The target was a DUF2785 domain-containing protein from Paenibacillus.

Target sequence: MFKRSFSALAAAAVLQKDQNDVRLDQDTVSRLLERVCQYLEMEQDTRGYVEGKGWAHAIAHGADLLAAAVRHPLSPVDGSGWRVLNVVGQTLFKGYVYSDDEDERLIQVLIALLHRKDSGEVNLGLWLQGIAHDLVRIHADEGATLYFFRSRTNVMNFFKTLYFYPAGEEYRKNLEGHILMLQNMI

Starting minibinder sequence: MSSSALNTKLMKKFIDIFIKYLDKAIEEEQGGDSSDSDDEAEEIEEKAMKLAAEVLREMREENQ

Predicted complex (target, then binder):
């Protein structure tokens, strides 16, 4: 895994530079997007064990790279928009509580996706509702476990941070409702 | 005149190697197909790091 890899920083920088004067081909950009999504997806459930700061750093670097890939005009987000959102949502439920602004980095992925003209099939409101519902379902199925409280912490931080971003403005009433509901769960 | 074309080749070469690095990381998580995968992944990572340093250096020079 590329935890604090210098190369992930460079890959994001290359994509950021290339978006302004495109020289990379679509196959290269598409393959990179696919691999970043696969990398972030491969950790499914860590309820029993979570690699601490090293794994969290890999998620932060992966989020930065994913955002850069989504911003790139050759990225095929017209068919991948929901997958990108689901990758972001998955990170909130991996059993580690993020403490180094990973929620802000994940929100940059959302911002990148919303700025794409060809991402119109995604529904951010429905996606946010799905995250809140997943917490409700986890609580109903398993109870107030450590995993539930860790996941709720991540979700609450993400919702509160998004609430104050311009990208979240359209969804503030919905976010407020989700936040109030989730904070009252025991 | 060709400095931009050279930078493009360097950037693509770096991205191709970085994708191979991600492929090895994904394979290791999924059980891999070789017990020697750690050595191969380390070699690819070192190559990716060398290219990353070169790419970032070239990009800093262009911004100046």
């Amino acid at each position: 895994m590329f935890k604090r890899s210098f190369s992930a920083l460079a890959a994001a920088a290359v994509l950021q530079k290339d978006q302004n004067d495109v020289r990379l081909d679509q196959d290269t950009v598409s393959r990179l997007l696919e691999r970043v999504c696969q990398y972030l997806e491969m950790e499914q459930d860590t309820r029993g064990y979570v690699e601490g700061k090293g794994w969290a750093h890999a998620i932060a670097h992966g989020a930065d790279l994913l955002a850069a890939a989504v911003r790139h005009p050759l990225s095929p987000v017209d068919g991948s928009g929901w997958r990108v959102l689901n990758v972001v949502g998955q990170t909130l439920f991996k059993g580690y509580v993020y403490s180094d602004d990973e929620d802000e980095r994940l929100i940059q992925v959302l911002i990148a996706l919303l700025h794409r003209k060809d991402s119109g099939e995604v529904n951010l409101g429905l996606w946010l509702q799905g995250i809140a519902h997943d917490l409700v379902r986890i609580h109903a199925d398993e109870g107030a476990t450590l995993y539930f409280f860790r996941s709720r912490t991540n979700v609450m931080n993400f919702f509160k941070t998004l609430y104050f971003y311009p990208a979240g403005e359209e969804y503030r009433k919905n976010l407020e409702g989700h936040i109030l509901m989730l904070q009252n769960m025991i | 005149m060709s400095s931009s074309a050279l930078n493009t080749k360097l950037m693509k070469k770096f991205i191709d190697i970085f994708i191979k690095y991600l492929d090895k990381a994904i394979e290791e998580e999924q059980g891999g197909d070789s017990s020697d995968s750690d050595d191969e992944a380390e070699e690819i990572e070192e190559k990716a790091m060398k290219l990353a340093a070169e790419v970032l250096r070239e990009m800093r020079e262009e911004n100046q």

All structures and binding outcomes described here were predicted by computation, and none was measured in an assay.

The first design put asparagine in place of the binder's Phe14 and methionine in place of Ile19, both on its first helix. Phe14 had rested against the target's Ser7, Ala10, Ala11 and Val14, and Ile19 against the target's Arg31 and Leu32. With these replacements, the binder was predicted to rank below the starting sequence, which remained the baseline. The pose shifted, and Asn14 reached only the target's Val14, while Met19 kept its neighbors and added the target's Arg35. A small polar amide probably covered this mostly nonpolar patch less well than a ring, although neither replacement was tested alone.

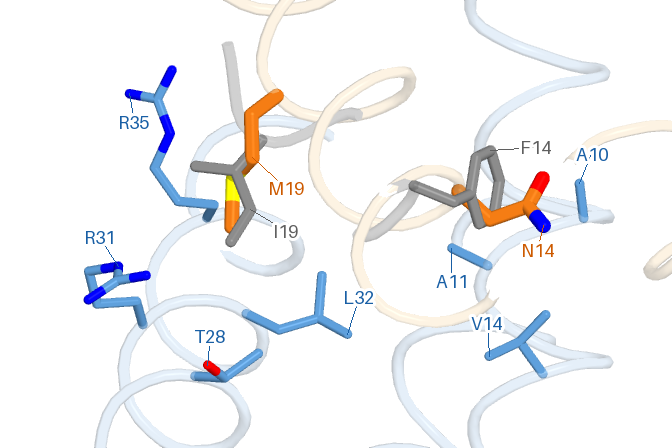
Asparagine in place of Phe14 and methionine in place of Ile19, with old side chains gray, new ones orange, and target residues, including Ala10, Val14, Leu32 and Arg35, blue. In every panel, a dashed line is a polar contact in that particular model; the description keeps to bonds found in a majority of the models.

The next design had arginine in place of Phe14 and proline in place of Ile15. Beside the patch covered by Phe14, Ile15 had touched the target's Ala11, Val14, Thr28 and Leu32. If tested, this pair would be expected to come out far behind the baseline. No reliable pose emerged, so the reason rested on general chemistry: arginine would bring a charge into a nonpolar contact, and proline tends to break a helix.

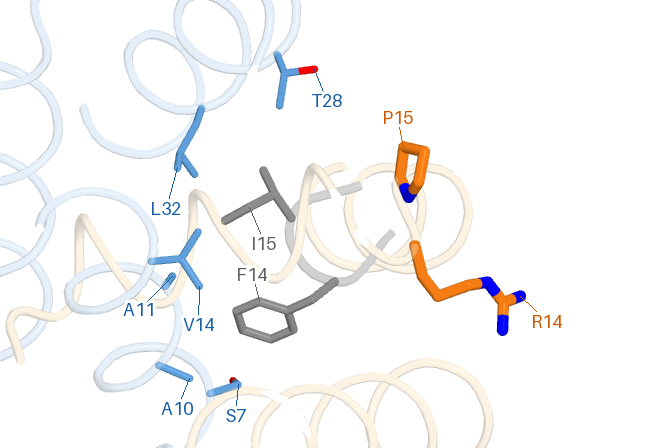
Arginine in place of Phe14 and proline in place of Ile15, laid onto the earlier pose beside the target's Ser7, Ala11, Val14 and Leu32.

Glutamine was then tried in place of the binder's Lys12, whose positive charge had sat close to that of the target's Arg31. For the binder carrying it, predicted association was on par with the baseline, which was left unchanged. Gln12 lay against the target's Thr28 and formed a hydrogen bond with it. Trading a repulsion for a hydrogen bond may have mattered little because water can screen the one and compete with the other.

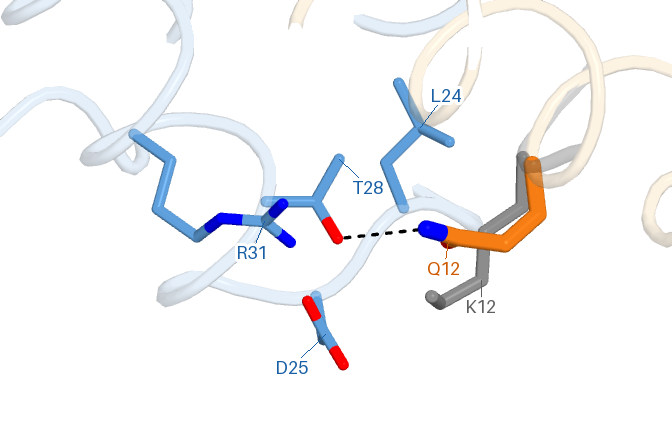
Glutamine in place of Lys12, with the target's Leu24, Asp25, Thr28 and Arg31.

On the binder's second helix, arginine went in place of Met59, which had lain across the target's Ala13, Val14 and Lys17. This variant's computed affinity was lower than the baseline's. Arg59 only grazed the target's Gln16, and the binder's Ile15 lost touch with the target's Ala11. A positive side chain was probably a poor match for a nonpolar patch bordered by a lysine.

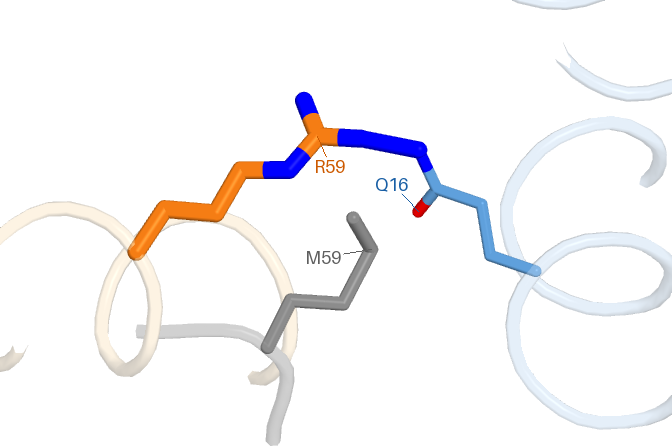
Arginine in place of Met59 near the target's Gln16, with the old binder laid onto the new pose.

One turn back along that helix, phenylalanine went in place of Val55, which had only brushed the target's Val14. The replacement was predicted to be a setback. Phe55 made fuller contact, with the target's Val14 and Lys17, and the binder's Lys12 no longer sat near the target's Arg31. Both changes looked helpful, so the contacts did not explain the result.

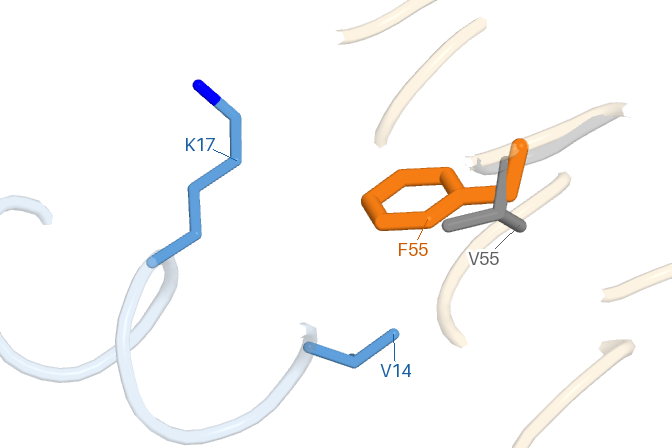
Phenylalanine in place of Val55, with the target's Val14 and Lys17.

Another design put arginine in place of the binder's Phe18, a first-helix residue nestled among the target's Ser7, Ala8, Ala11, Leu32 and Leu65. Through this replacement, modelled affinity fell far below the baseline's. Arg18 hydrogen-bonded to the target's Ser7 and still touched Ala8, but gave up the rest of the pocket. A new salt bridge from the binder's Glu46 to the target's Lys3 did not compensate. The pocket apparently needed hydrophobic filling, which a charged side chain could not supply.

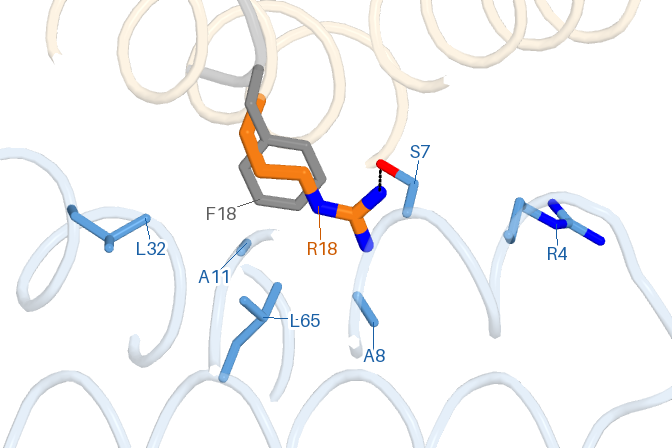
Arginine in place of Phe18, with the target's Ser7, Ala8, Ala11, Leu32 and Leu65.

Lysine in place of Ile19 came together with glutamate in place of Ala52. Ile19 had leaned on the target's Arg31 and Leu32, while Ala52, on the second helix, had met the target's Phe6 and Ser7. With both replacements, the binder was predicted to rank far below the baseline, and it could not be placed on the target with confidence. Lys19 may have been repelled by the target's Arg31, and Glu52 may have been too large and polar for an alanine's space, but the effects could not be separated.

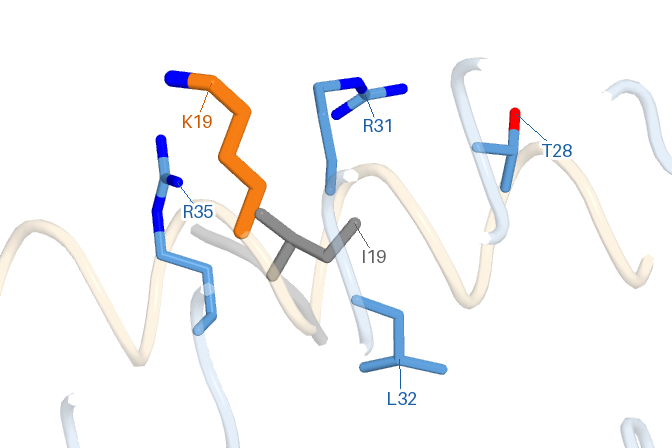
Lysine in place of Ile19, laid onto the earlier pose beside the target's Thr28, Arg31, Leu32 and Arg35.

The following design carried glycine in place of Phe18 and aspartate in place of Met49. Phe18 had filled the pocket lined by the target's Leu32 and Leu65, whereas Met49, on the second helix, had scarcely reached the target's Phe6. In a test, this design would be expected to trail the baseline by a wide margin. It gave no trustworthy pose. Glycine presumably emptied the pocket and loosened the helix, and aspartate may have added the cost of a charge beside an aromatic ring.

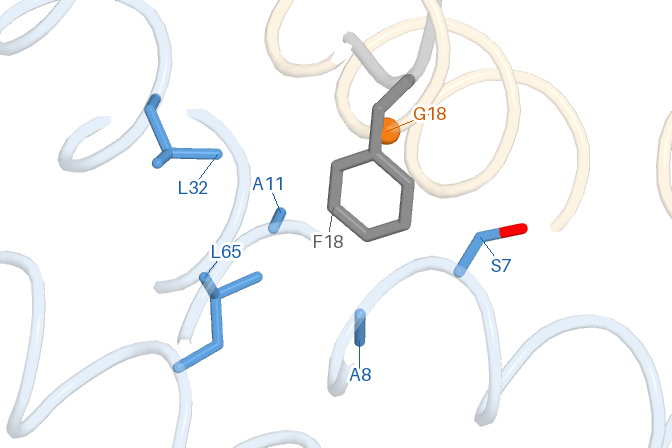
Glycine in place of Phe18, with the target's Ser7, Ala8, Ala11, Leu32 and Leu65.

Leucine in place of Ile15 was paired with tyrosine in place of Met59. Ile15 had contacted the target's Ala11, Val14, Thr28 and Leu32, and Met59 the target's Ala13, Val14 and Lys17. For this binder, computed association matched that of the baseline, which remained the starting sequence. Leu15 kept the old partners and added the target's Leu24, while Tyr59 touched only the target's Ala13. Elsewhere, the binder's Tyr21 gained a hydrogen bond to the backbone of the target's Arg4. Either both sites accepted another large, uncharged side chain, or a gain offset a loss.

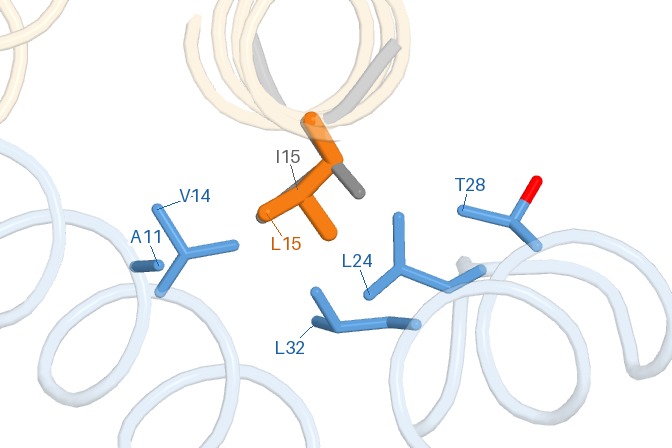
Leucine in place of Ile15, with the target's Ala11, Val14, Leu24, Thr28 and Leu32.

Next came phenylalanine in place of Met49, the binder residue in marginal contact with the target's Phe6. This variant's predicted affinity was higher, and it became the baseline. Phe49 settled against the target's Lys3 and Phe6. The binder's Glu46 also formed a salt bridge with that lysine, although the bridge between the binder's Asp16 and the target's Arg31 was lost. A broad, rigid ring probably suited the target's aromatic ring and the lysine's hydrocarbon stem better than flexible methionine had.

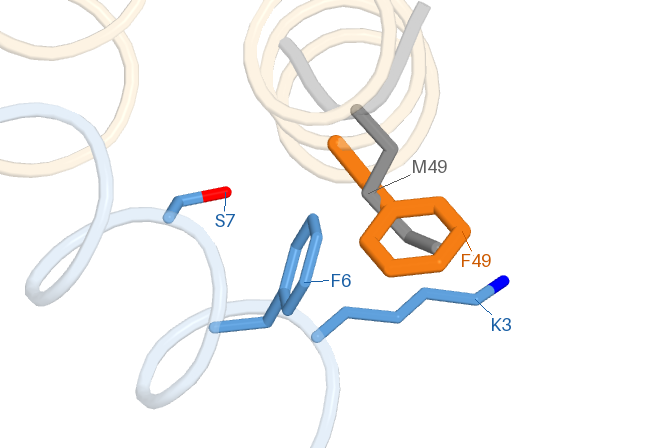
Phenylalanine in place of Met49, with the target's Lys3, Phe6 and Ser7.

With Phe49 retained, tyrosine went in place of Met11 and leucine in place of Tyr21, both on the first helix. Met11 had touched the target's Val14 and Lys17, and Tyr21 the target's Arg4. The pair was predicted to be an improvement, and both joined the baseline. The new side chains kept the same partners, while the binder's Leu22 and Ala25 gained contact with the target's Val36 and Tyr39, respectively. The helix may have seated more snugly, but neither replacement could be credited individually.

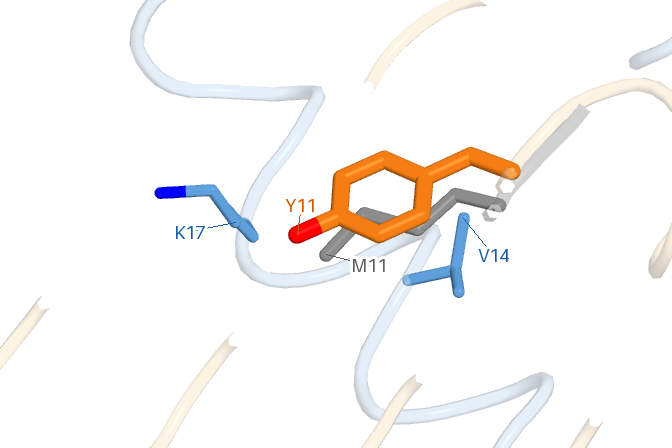
Tyrosine in place of Met11, with the target's Val14 and Lys17.

On this new baseline, methionine was tried in place of Ile15, which still lay against the target's Ala11, Val14, Thr28 and Leu32. Through this change, modelled affinity held steady, and isoleucine stayed. Met15 exchanged the target's Thr28 for the target's Leu15, and the binder's Glu45 gained a salt bridge with the target's Arg4. Like the earlier leucine result, this suggested a site that accepted hydrophobic side chains of several shapes.

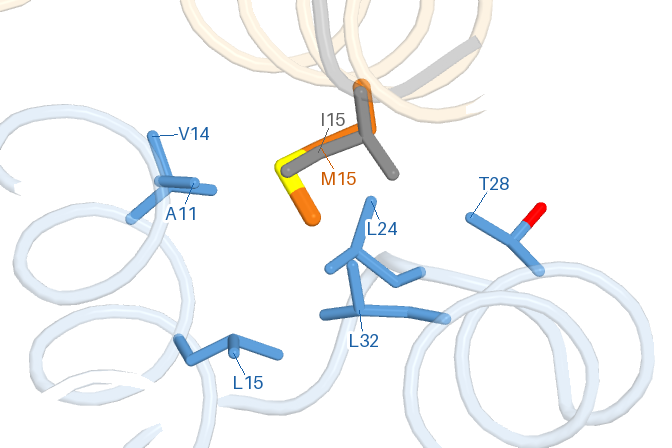
Methionine in place of Ile15, with the target's Ala11, Val14, Leu15, Thr28 and Leu32.

Near the binder's amino terminus, glutamate went in place of Ser4, which had made only glancing contact with the target's Arg23. With glutamate there, the binder was predicted to rank alongside the baseline, and the replacement was not kept. Glu4 formed a salt bridge with that arginine but also approached the target's negatively charged Asp21, so attraction and repulsion may have cancelled.

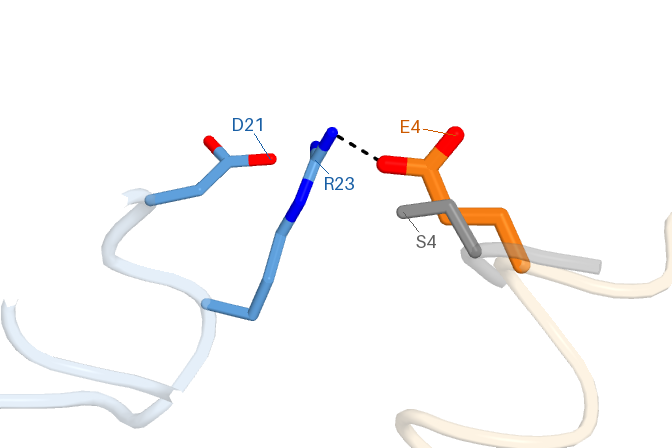
Glutamate in place of Ser4, with the target's Asp21 and Arg23.

Glutamate was also tried in place of Asp23, a first-helix residue that had formed a salt bridge with the target's Arg35. If tested, it would be expected to come out level with the baseline, which kept its aspartate. Glu23 preserved the bridge and also rested against the arginine. The charge pairing was already in place, and a longer side chain apparently added little.

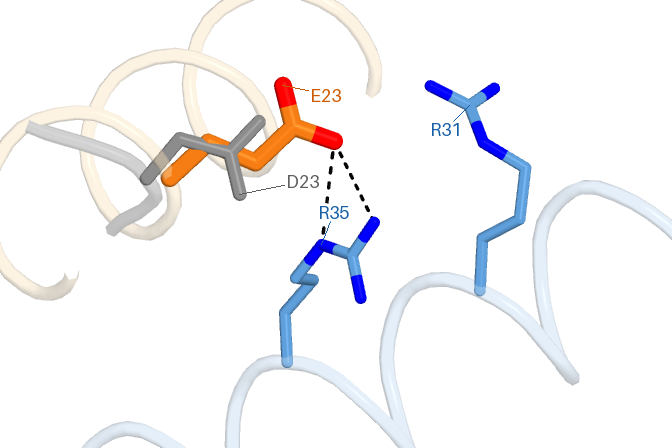
Glutamate in place of Asp23, with the target's Arg31 and Arg35.

Methionine in place of Ile15 returned, now with phenylalanine in place of Glu29. Ile15 had sat between the target's Val14 and Leu32, and Glu29, toward the end of the first helix, near the like charge of the target's Glu43. For the binder carrying both, predicted association was comparable to the baseline's, and neither was adopted. Met15 repeated its earlier contacts, and Phe29 spread over the target's Tyr39, Met42, Glu43 and Thr46. Since methionine alone had been neutral, the ring seemed to add little, perhaps because it lay at the rim of the interface.

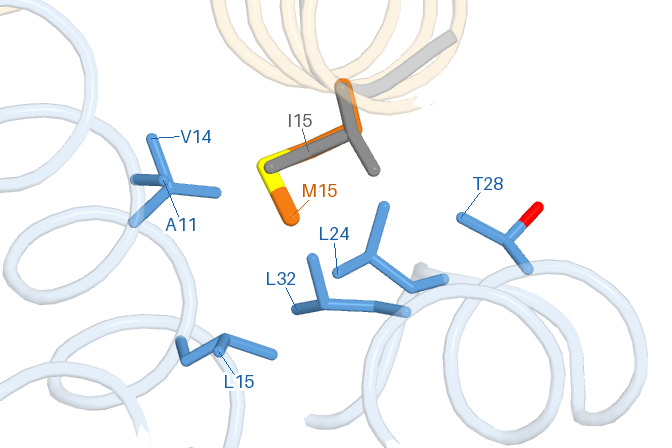
Methionine in place of Ile15 in the paired design, with the target's Ala11, Val14, Leu15 and Leu32.

The best design overall carried tyrosine in place of Met11, leucine in place of Tyr21 and phenylalanine in place of Met49. It was predicted to rank far above the starting binder, and its interface was modelled with confidence.

Final sequence: MSSSALNTKLYKKFIDIFIKLLDKAIEEEQGGDSSDSDDEAEEIEEKAFKLAAEVLREMREENQ

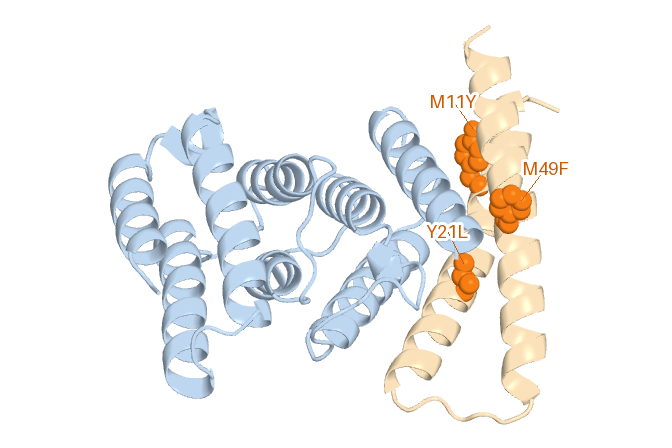
The whole final complex, with the target pale blue, the binder pale orange and the side chains that differ from the start as orange spheres.

Taken together, the predictions favored a hydrophobic face on the binder's first helix: Phe14 over the target's Ala10 and Ala11, Phe18 in the pocket reaching the target's Leu65, and Ile15 and Ile19 against the target's Leu32. Binder position 15 also tolerated methionine and, in a paired design, leucine. On the second helix they favored an aromatic ring at position 49 against the target's Lys3 and Phe6, with small Ala52 retained and a large, uncharged residue at position 59. The binder's Tyr11 and Leu21 were favored as a pair. Changes around the edge, at binder positions 4, 12, 23 and 29, made little predicted difference.

The predictions argued against arginine at binder positions 18 or 59 and phenylalanine at 55. On the less direct evidence of paired replacements, they also argued against a polar residue at 14, proline at 15, glycine at 18, lysine at 19, and acidic side chains at 49 or 52.